# Reading an Interface: A Minibinder for a Cobetia Kinase

A histidine on one of the target's helices is the landmark of this site, with a ring that can both pack against a neighbour and form hydrogen bonds. The target is a PfkB family carbohydrate kinase from Cobetia. Every structure here is predicted, and every verdict on binding comes from those models rather than from experiment.

Target sequence: GVLWASPGAAMLRARPPRMQVVSTVCAGDTLLAAMLHGVLCQPDASPEDRKRILRHATALSAEAVTHPGPGNPLATTLKTLQQHTSIETLASADVETAGEPRQ

Starting binder: HHRSRRARFLMRFLKEAIEELKKNGSKPIPITIIVEFESDDGRRYRREFEIDLKRDKDKILRFLARLLAQLAKNQ

The predicted pose of the binder on its target:
């Protein structure tokens, strides 16, 4: 899954459906680009907007592992992946606040 | 036969992000993302991104431009 932590906001976890993995090369880059797009285009995102941003980015990344290079998903495939991606708001007790990465 | 339609969504997506960063990238906006992928063969991948839109503006622009160029090359 994907964890998104931000100062002053609840931690979110997205879990995409299981995919047939062809290549993981582009998945991280695709996820990061989609998250940057969402944050840049919606700087005042509500909690529901943040869930939508994360769901969309996670679905794009999950689709990206099914092919060897960068590419566009079909719109229907992306919609289906978003529908099957679960979003969970995490309490701090289940996961240490991961906002303590070593820099 | 060409499949150029497949690249257009991501290219537009990246161009929009680049434009927004140029307009608004002077604000410090911290973002921390932890990615854990689990493939169907049981392998786990963990990546951690700690970025700030003001601090890392040039790095983000280079990243987005590189990915955009990769998509354009694959057309």
């Amino acid at each position: 899954g994907v964890l998104w932590a931000s100062p002053g906001a609840a931690m979110l976890r997205a879990r995409p459906p299981r995919m047939q993995v062809v290549s993981t090369v582009c998945a991280g880059d695709t996820l990061l680009a989609a998250m940057l797009h969402g944050v840049l285009c919606q700087p005042d995102a509500s909690p529901e907007d943040r869930k939508r941003i994360l769901r969309h980015a996670t679905a794009l990344s999950a689709e990206a592992v099914t092919h060897p290079g960068p590419g566009n998903p079909l719109a229907t495939t992306l919609k289906t992946l978003q529908q099957h991606t679960s979003i969970e708001t995490l309490a701090s007790a289940d996961v240490e606040t991961a906002g303590e990465p070593r820099q | 036969h060409h499949r150029s339609r497949r690249a257009r969504f991501l290219m537009r997506f990246l161009k929009e992000a680049i434009e927004e960063l140029k307009k608004n990238g002077s604000k410090p906006i911290p973002i921390t993302i932890i990615v854990e992928f689990e493939s169907d063969d049981g392998r786990r991948y963990r990546r951690e991104f700690e970025i700030d839109l003001k601090r890392d503006k040039d790095k983000i622009l280079r990243f987005l431009a590189r990915l955009l160029a990769q998509l354009a090359k694959n057309q």

The 75-residue binder pairs its first strand with the target's Gly1, Leu3 and Ala5. Its two helices and second strand gather around the target helix that carries the histidine, His37. All changes are made in the binder, each time on the best design so far.

## Mutant 1

Problem: What happens with Ser4 to Thr in the opening loop and Phe13 to Asn in the first helix?

Solution: Computed binding goes up, and both changes are carried forward. Phe13 lies against the target's Ala34, His37 and His56, whereas the smaller, polar Asn13 keeps only His37. The binder's Phe9 now reaches target His56, and its Asp40 forms a salt bridge with target Arg18, though several contacts with target Asn72 disappear. Position 4 has no steady contact either way, so Asn13 is the likelier contributor, but it is not tested alone.

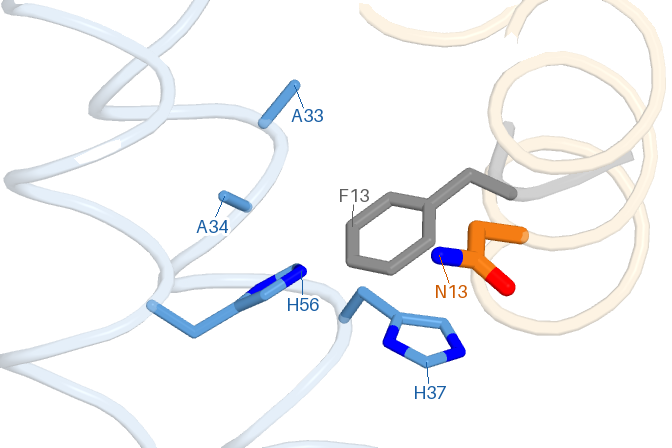
Phe13 to Asn, with the old side chain gray, the new one orange, and the target's Ala33, Ala34, His37 and His56 blue. In every panel, a dashed line is a polar contact in that particular model; the discussion ignores those that don't recur across predictions.

## Mutant 2

Problem: How does the binder respond to Ala7 to Phe in the opening loop and Phe37 to Trp in the first strand?

Solution: The modelled interface deteriorates sharply, and the binder can no longer be placed reliably. Beforehand, Ala7 only grazes target Asn72, while Phe37 rests on the target's Ser61 and Val65. Tryptophan may be too bulky there, but the two changes cannot be separated.

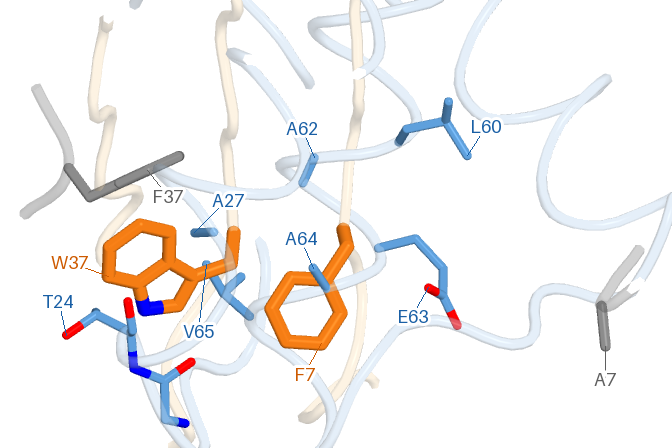
Ala7 to Phe and Phe37 to Trp, overlaid on the earlier pose, with the target's Thr24, Ala27, Ala62 and Val65.

## Mutant 3

Problem: Does Asn24 to Arg, in the first helix, make a difference?

Solution: The change is predicted to be neutral and is not kept. Asn24 has no steady partner, while the longer arginine reaches target Leu40 and hydrogen-bonds to its backbone. The opening loop gains contacts too, but binder Glu20 leaves target Cys41. Extra contacts need not make a better design.

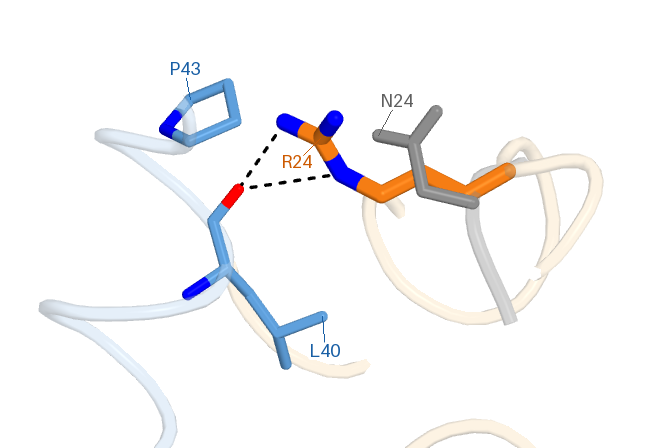
Asn24 to Arg beside the target's Leu40 and Pro43.

## Mutant 4

Problem: What follows from Tyr45 to His in the second strand and Phe63 to Tyr in the second helix?

Solution: Computed binding goes down steeply. His45 loses the tyrosine's contact with target Thr24. Phe63 spans the target's Asp29, Leu32, Ala33 and Leu36, whereas Tyr63 hydrogen-bonds to Asp29 and gives up Ala33 and Leu36. The hydroxyl may draw the ring off its nonpolar seat, although either change could be responsible.

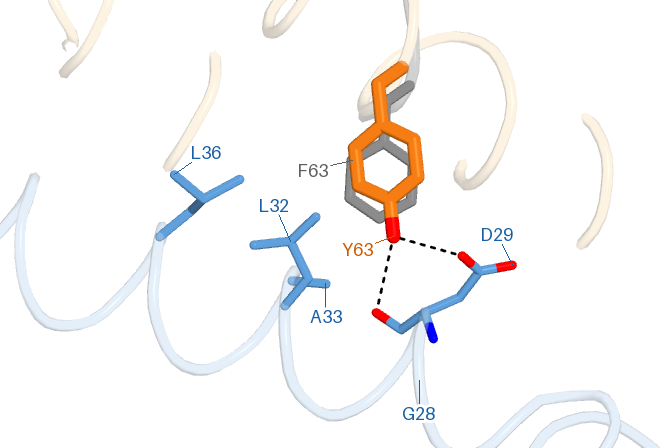
Phe63 to Tyr among the target's Asp29, Leu32, Ala33 and Leu36.

## Mutant 5

Problem: What would you expect from Glu36 to Tyr in the first strand and Leu53 to Trp in the loop after the second?

Solution: The pair is predicted to be strongly deleterious, and no dependable pose emerges. In the best design so far, Glu36 pairs its backbone with target Gly1 and Leu53 touches target Leu40. Either large ring might disturb that fit, but without a pose we cannot tell which.

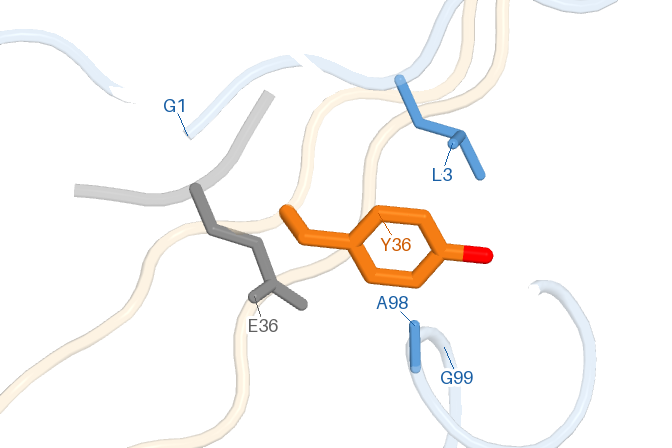
Glu36 to Tyr with the target's Gly1 and Leu3.

## Mutant 6

Problem: How do Arg6 to Gly and Asp40 to Glu, both in loops, combine with Phe9 to Ile in the first helix?

Solution: Together they are expected to reduce affinity greatly, and the binder's placement becomes uncertain. All three original residues touch the target: Arg6 at Pro73 and Leu74, Phe9 at His56, and Asp40 at Arg18. The loss cannot be assigned to any one change.

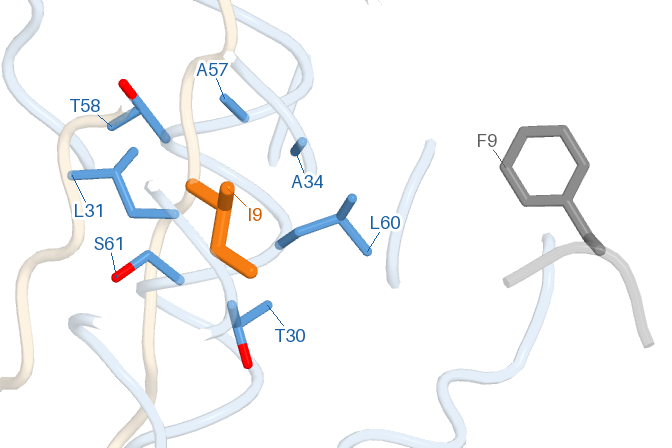
Phe9 to Ile, overlaid on the earlier pose, with the target's Thr30, Ala34, Ala57 and Leu60.

## Mutant 7

Problem: Where do Arg3 to Trp in the opening loop and Asn13 to Met in the first helix lead?

Solution: The modelled interface deteriorates. Arg3 only brushes target Asn72, while Trp3 lies on target Pro73. Met13 keeps target His37 and adds the nearby Ala33 and Ala34. These gains do not explain the result, though a larger nonpolar residue at binder position 13 again belongs to the less favored design.

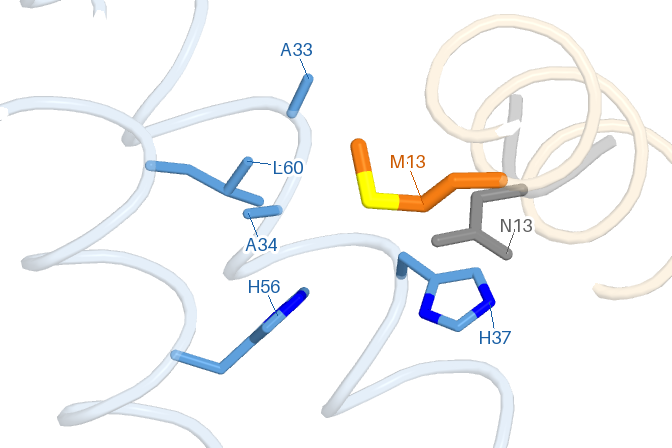
Asn13 to Met near the target's Ala33, Ala34 and His37.

## Mutant 8

Problem: What about Pro30 to Trp in the first strand with Phe49 to Tyr in the second?

Solution: This mutant is predicted to diminish binding. Position 30 still meets target Pro7, and position 49 still meets the target's Gly28 and Leu32, so local contacts offer little explanation. Farther away, the salt bridge to target Arg18 is lost.

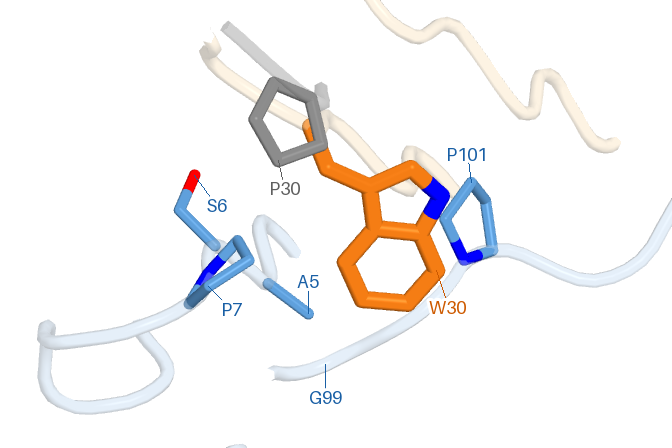
Pro30 to Trp beside the target's Ala5, Ser6 and Pro7.

## Mutant 9

Problem: How does Glu36 to Tyr fare alongside Leu53 to Met and, in the second helix, Asn74 to Phe?

Solution: Computed binding goes down. Tyr36 leans on target Leu3 but loses the backbone hydrogen bond to target Gly1. Met53 extends from target Leu40 to Leu36 and Val39, and Phe74 firms up a faint contact with target Pro70. Meanwhile the second strand loses contacts with the target's Thr24 and Gly28. Loosened strands may outweigh the added packing.

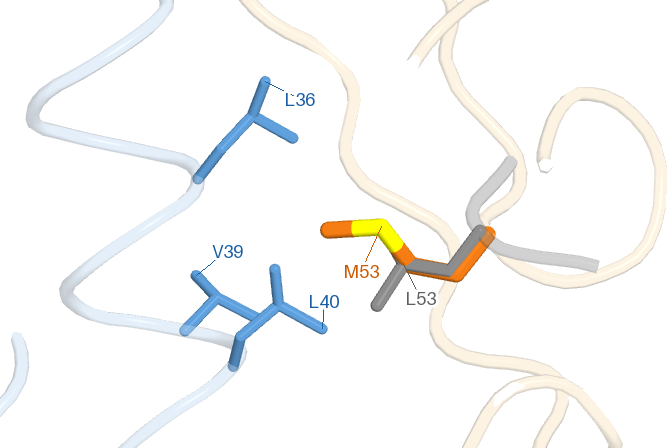
Leu53 to Met with the target's Leu36, Val39 and Leu40.

## Mutant 10

Problem: What comes of Ala7 to Phe in the opening loop, Ile31 to Met in the first strand and Leu67 to Tyr in the second helix?

Solution: The modelled interface improves, and all three changes join the best design so far. Phe7 settles against target Asn72, which alanine hardly reaches, and Met31 keeps isoleucine's contact with target Val39. Leu67 touches only target Asp29, while Tyr67 also covers the target's Thr30 and Ala33 and hydrogen-bonds to Thr30. A ring with a hydroxyl plausibly suits this partly polar patch, but credit belongs to the trio.

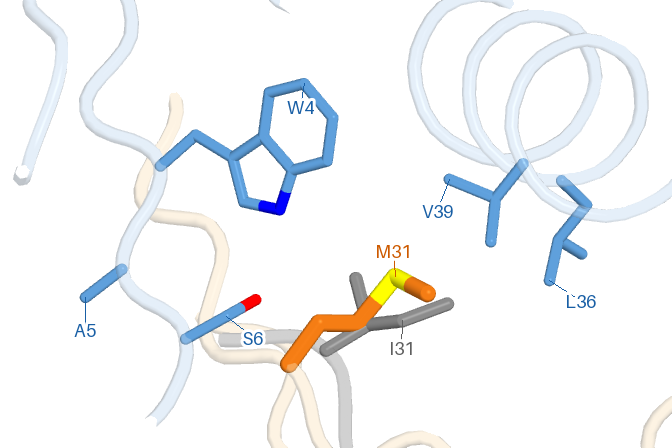
Ile31 to Met near the target's Trp4, Leu36 and Val39.

## Mutant 11

Problem: Within the second helix, what do Phe63 to Met and Tyr67 to Leu do?

Solution: They are predicted to diminish binding severely. Met63 holds the target's Asp29 and Leu32 but releases Ala33 and Leu36. Leu67 touches target Pro70 in place of the tyrosine's partners, so the hydrogen bond to target Thr30 goes. Broad rings probably cover this target helix better, though neither change is isolated.

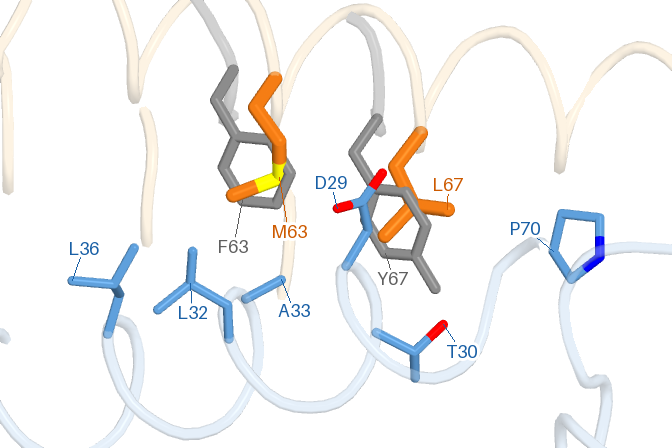
Phe63 to Met and Tyr67 to Leu with the target's Asp29, Thr30, Ala33, Leu36 and Pro70.

## Mutant 12

Problem: What is the effect of Ile51 to Tyr, alone, in the second strand?

Solution: Computed binding goes down a long way. Ile51 lightly touches the target's Leu32 and Leu36. Tyr51 meets the target's Gly28, Asp29 and Leu32, hydrogen-bonding to the first two, but the binder adopts a different pose. The original arrangement probably lacks room for the ring.

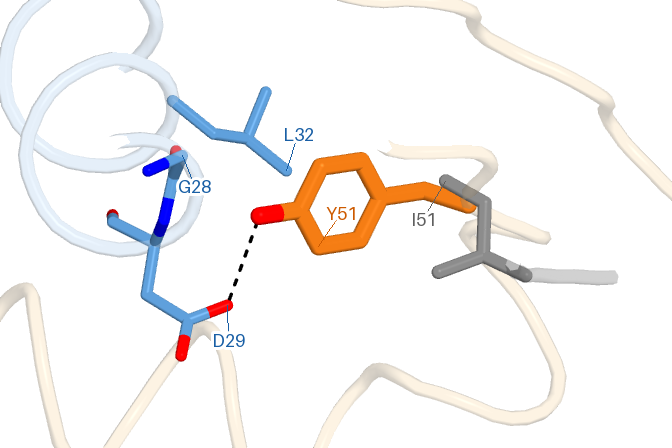
Ile51 to Tyr, with the earlier binder overlaid on the mutant's pose, beside the target's Gly28, Asp29 and Leu32.

## Mutant 13

Problem: How does the opening loop take Arg6 to Leu?

Solution: The change is expected to reduce affinity. Arg6 lies along the target's Asn72 and Pro73, whereas leucine moves to Pro73, Leu74 and Ala75. Binder Phe9 also loses target Leu78, so the loop's new position may come at the neighbouring helix's expense.

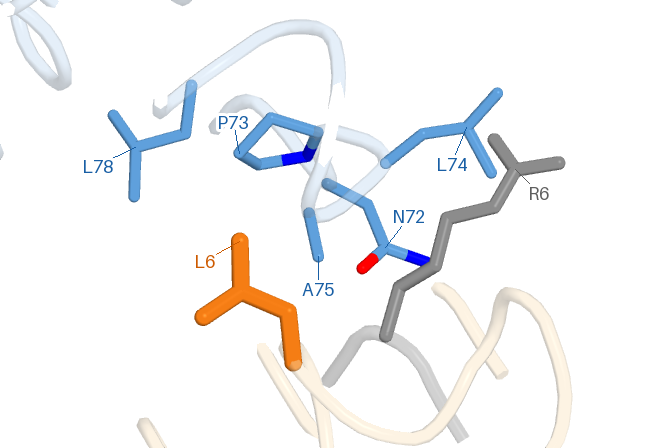
Arg6 to Leu along the target's Asn72, Pro73, Leu74 and Ala75.

## Mutant 14

Problem: What does Phe9 to Ile, in the first helix, do by itself?

Solution: It is predicted to boost binding and is carried forward. By now Phe9 rests on target Leu78, and isoleucine keeps that contact while adding target Pro73. Binder Phe7 gains packing against target Pro70 and a backbone hydrogen bond to target Asn72, although the second helix sheds some packing. The compact, branched side chain may let the loops sit closer. Mutant 6 contains the same change, so companions and background matter.

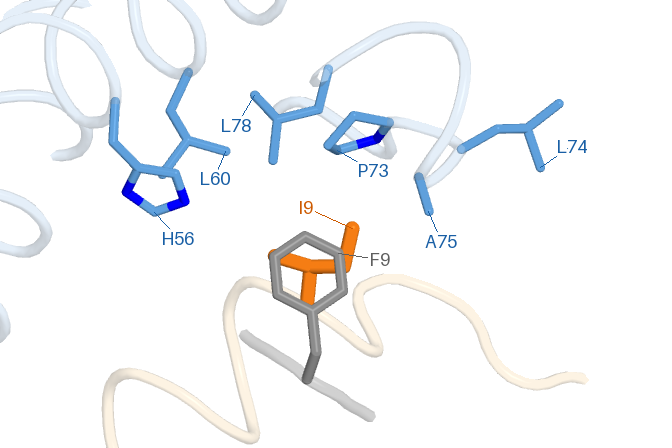
Phe9 to Ile among the target's His56, Leu60, Pro73 and Leu78.

## Mutant 15

Problem: Does Arg5 to Leu, in the opening loop, matter?

Solution: The modelled interface deteriorates badly. Arg5 merely skims target Asn72, and Leu5 finds no steady partner. Yet the pose shifts, parting binder Phe7 from target Pro70 and binder Ile9 from the target's Pro73 and Leu78. Arginine may support the loop indirectly, since its own contacts do not explain so large an effect.

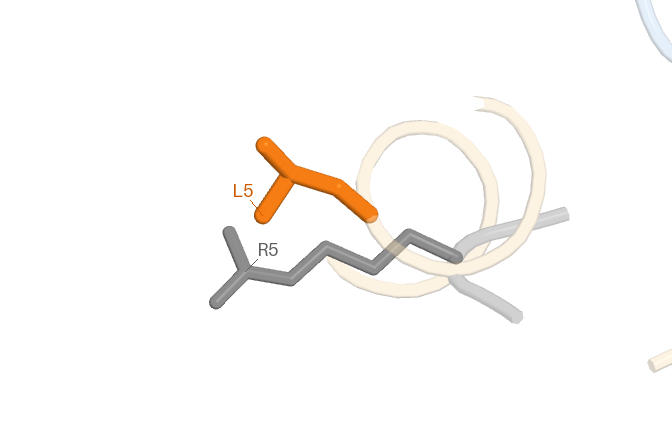
Arg5 to Leu, with the earlier binder overlaid on the mutant's pose.

## Mutant 16

Problem: Asn13 to Asp keeps the shape of this first-helix residue and adds a negative charge. What results?

Solution: The change is predicted to be highly deleterious. Both residues touch target His37, but the binder's Phe7, Ile9 and Tyr45 lose the target's Pro73-region and helix contacts at Pro70, Pro73 and Ala27, respectively. Charge is the likely cause, perhaps because a carboxylate is costlier to shield from water than an amide.

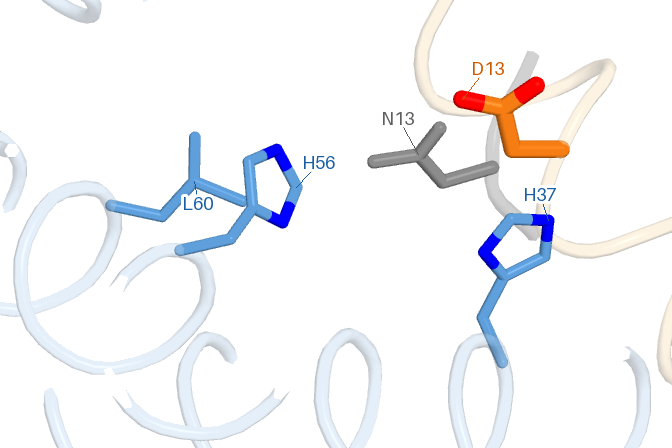
Asn13 to Asp near the target's His37, His56 and Leu60.

## Mutant 17

Problem: What do you predict for Ser39 to Asp in the first strand and Asp40 to Glu in the adjoining loop?

Solution: Computed binding stays about level, and neither change is kept. Position 39 touches target Val21 either way. Glu40 loses aspartate's salt bridge to target Arg18 and hydrogen bond to target Gln20, which suggests that these polar links contribute little.

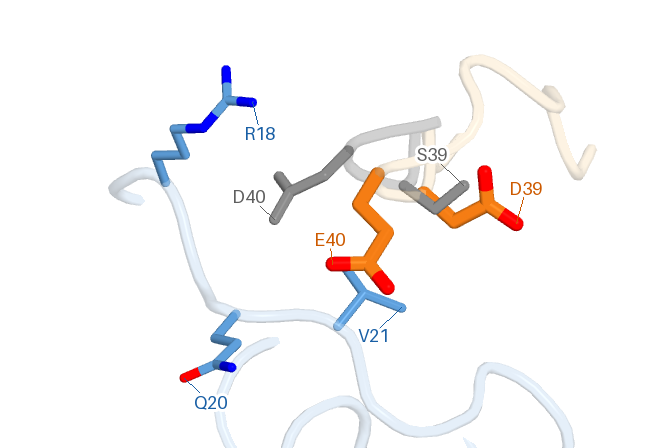
Ser39 to Asp and Asp40 to Glu with the target's Arg18, Gln20 and Val21.

## What this target asks of a binder

The best design overall is mutant 14, which carries Ser4 to Thr, Ala7 to Phe, Phe9 to Ile, Phe13 to Asn, Ile31 to Met and Leu67 to Tyr. Its interface is modelled with confidence, and its computed binding is far above that of the start.

Final binder: HHRTRRFRILMRNLKEAIEELKKNGSKPIPMTIIVEFESDDGRRYRREFEIDLKRDKDKILRFLARYLAQLAKNQ

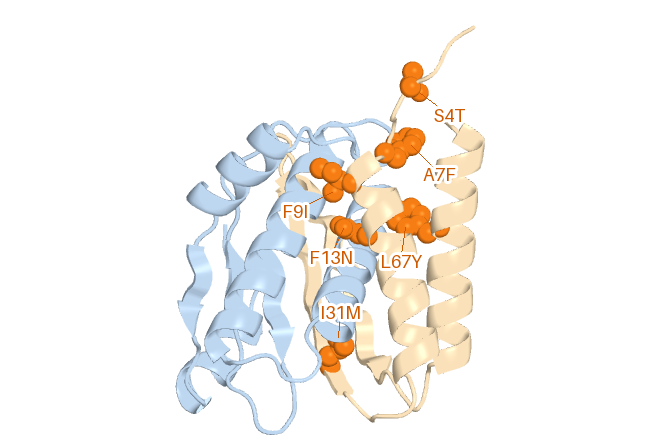
The final complex, with the target pale blue, the binder pale orange and side chains that differ from the start as orange spheres.

The predictions favor a binder whose Thr32, Ile34 and Glu36 pair backbone to backbone with the target's first strand, with binder Phe37 seated by target Val65. Over the target helix running from Asp29 to Leu36, they favor aromatic binder residues: phenylalanine at 63 for the largely nonpolar surface, and tyrosine at 67 to hydrogen-bond with target Thr30. These preferences rest on combined changes.

Single changes give firmer guidance. The models prefer compact, nonpolar isoleucine at binder position 9, against the target's Pro73 and Leu78, and neutral asparagine at binder position 13, beside target His37. They also favor keeping the binder's Arg5 and Arg6, whereas its Asp40 salt bridge appears dispensable.

They disfavor a negative charge at binder position 13, leucine at 5 or 6, a bulky tyrosine at 51, and new hydrogen bonds gained at the cost of established packing or pose.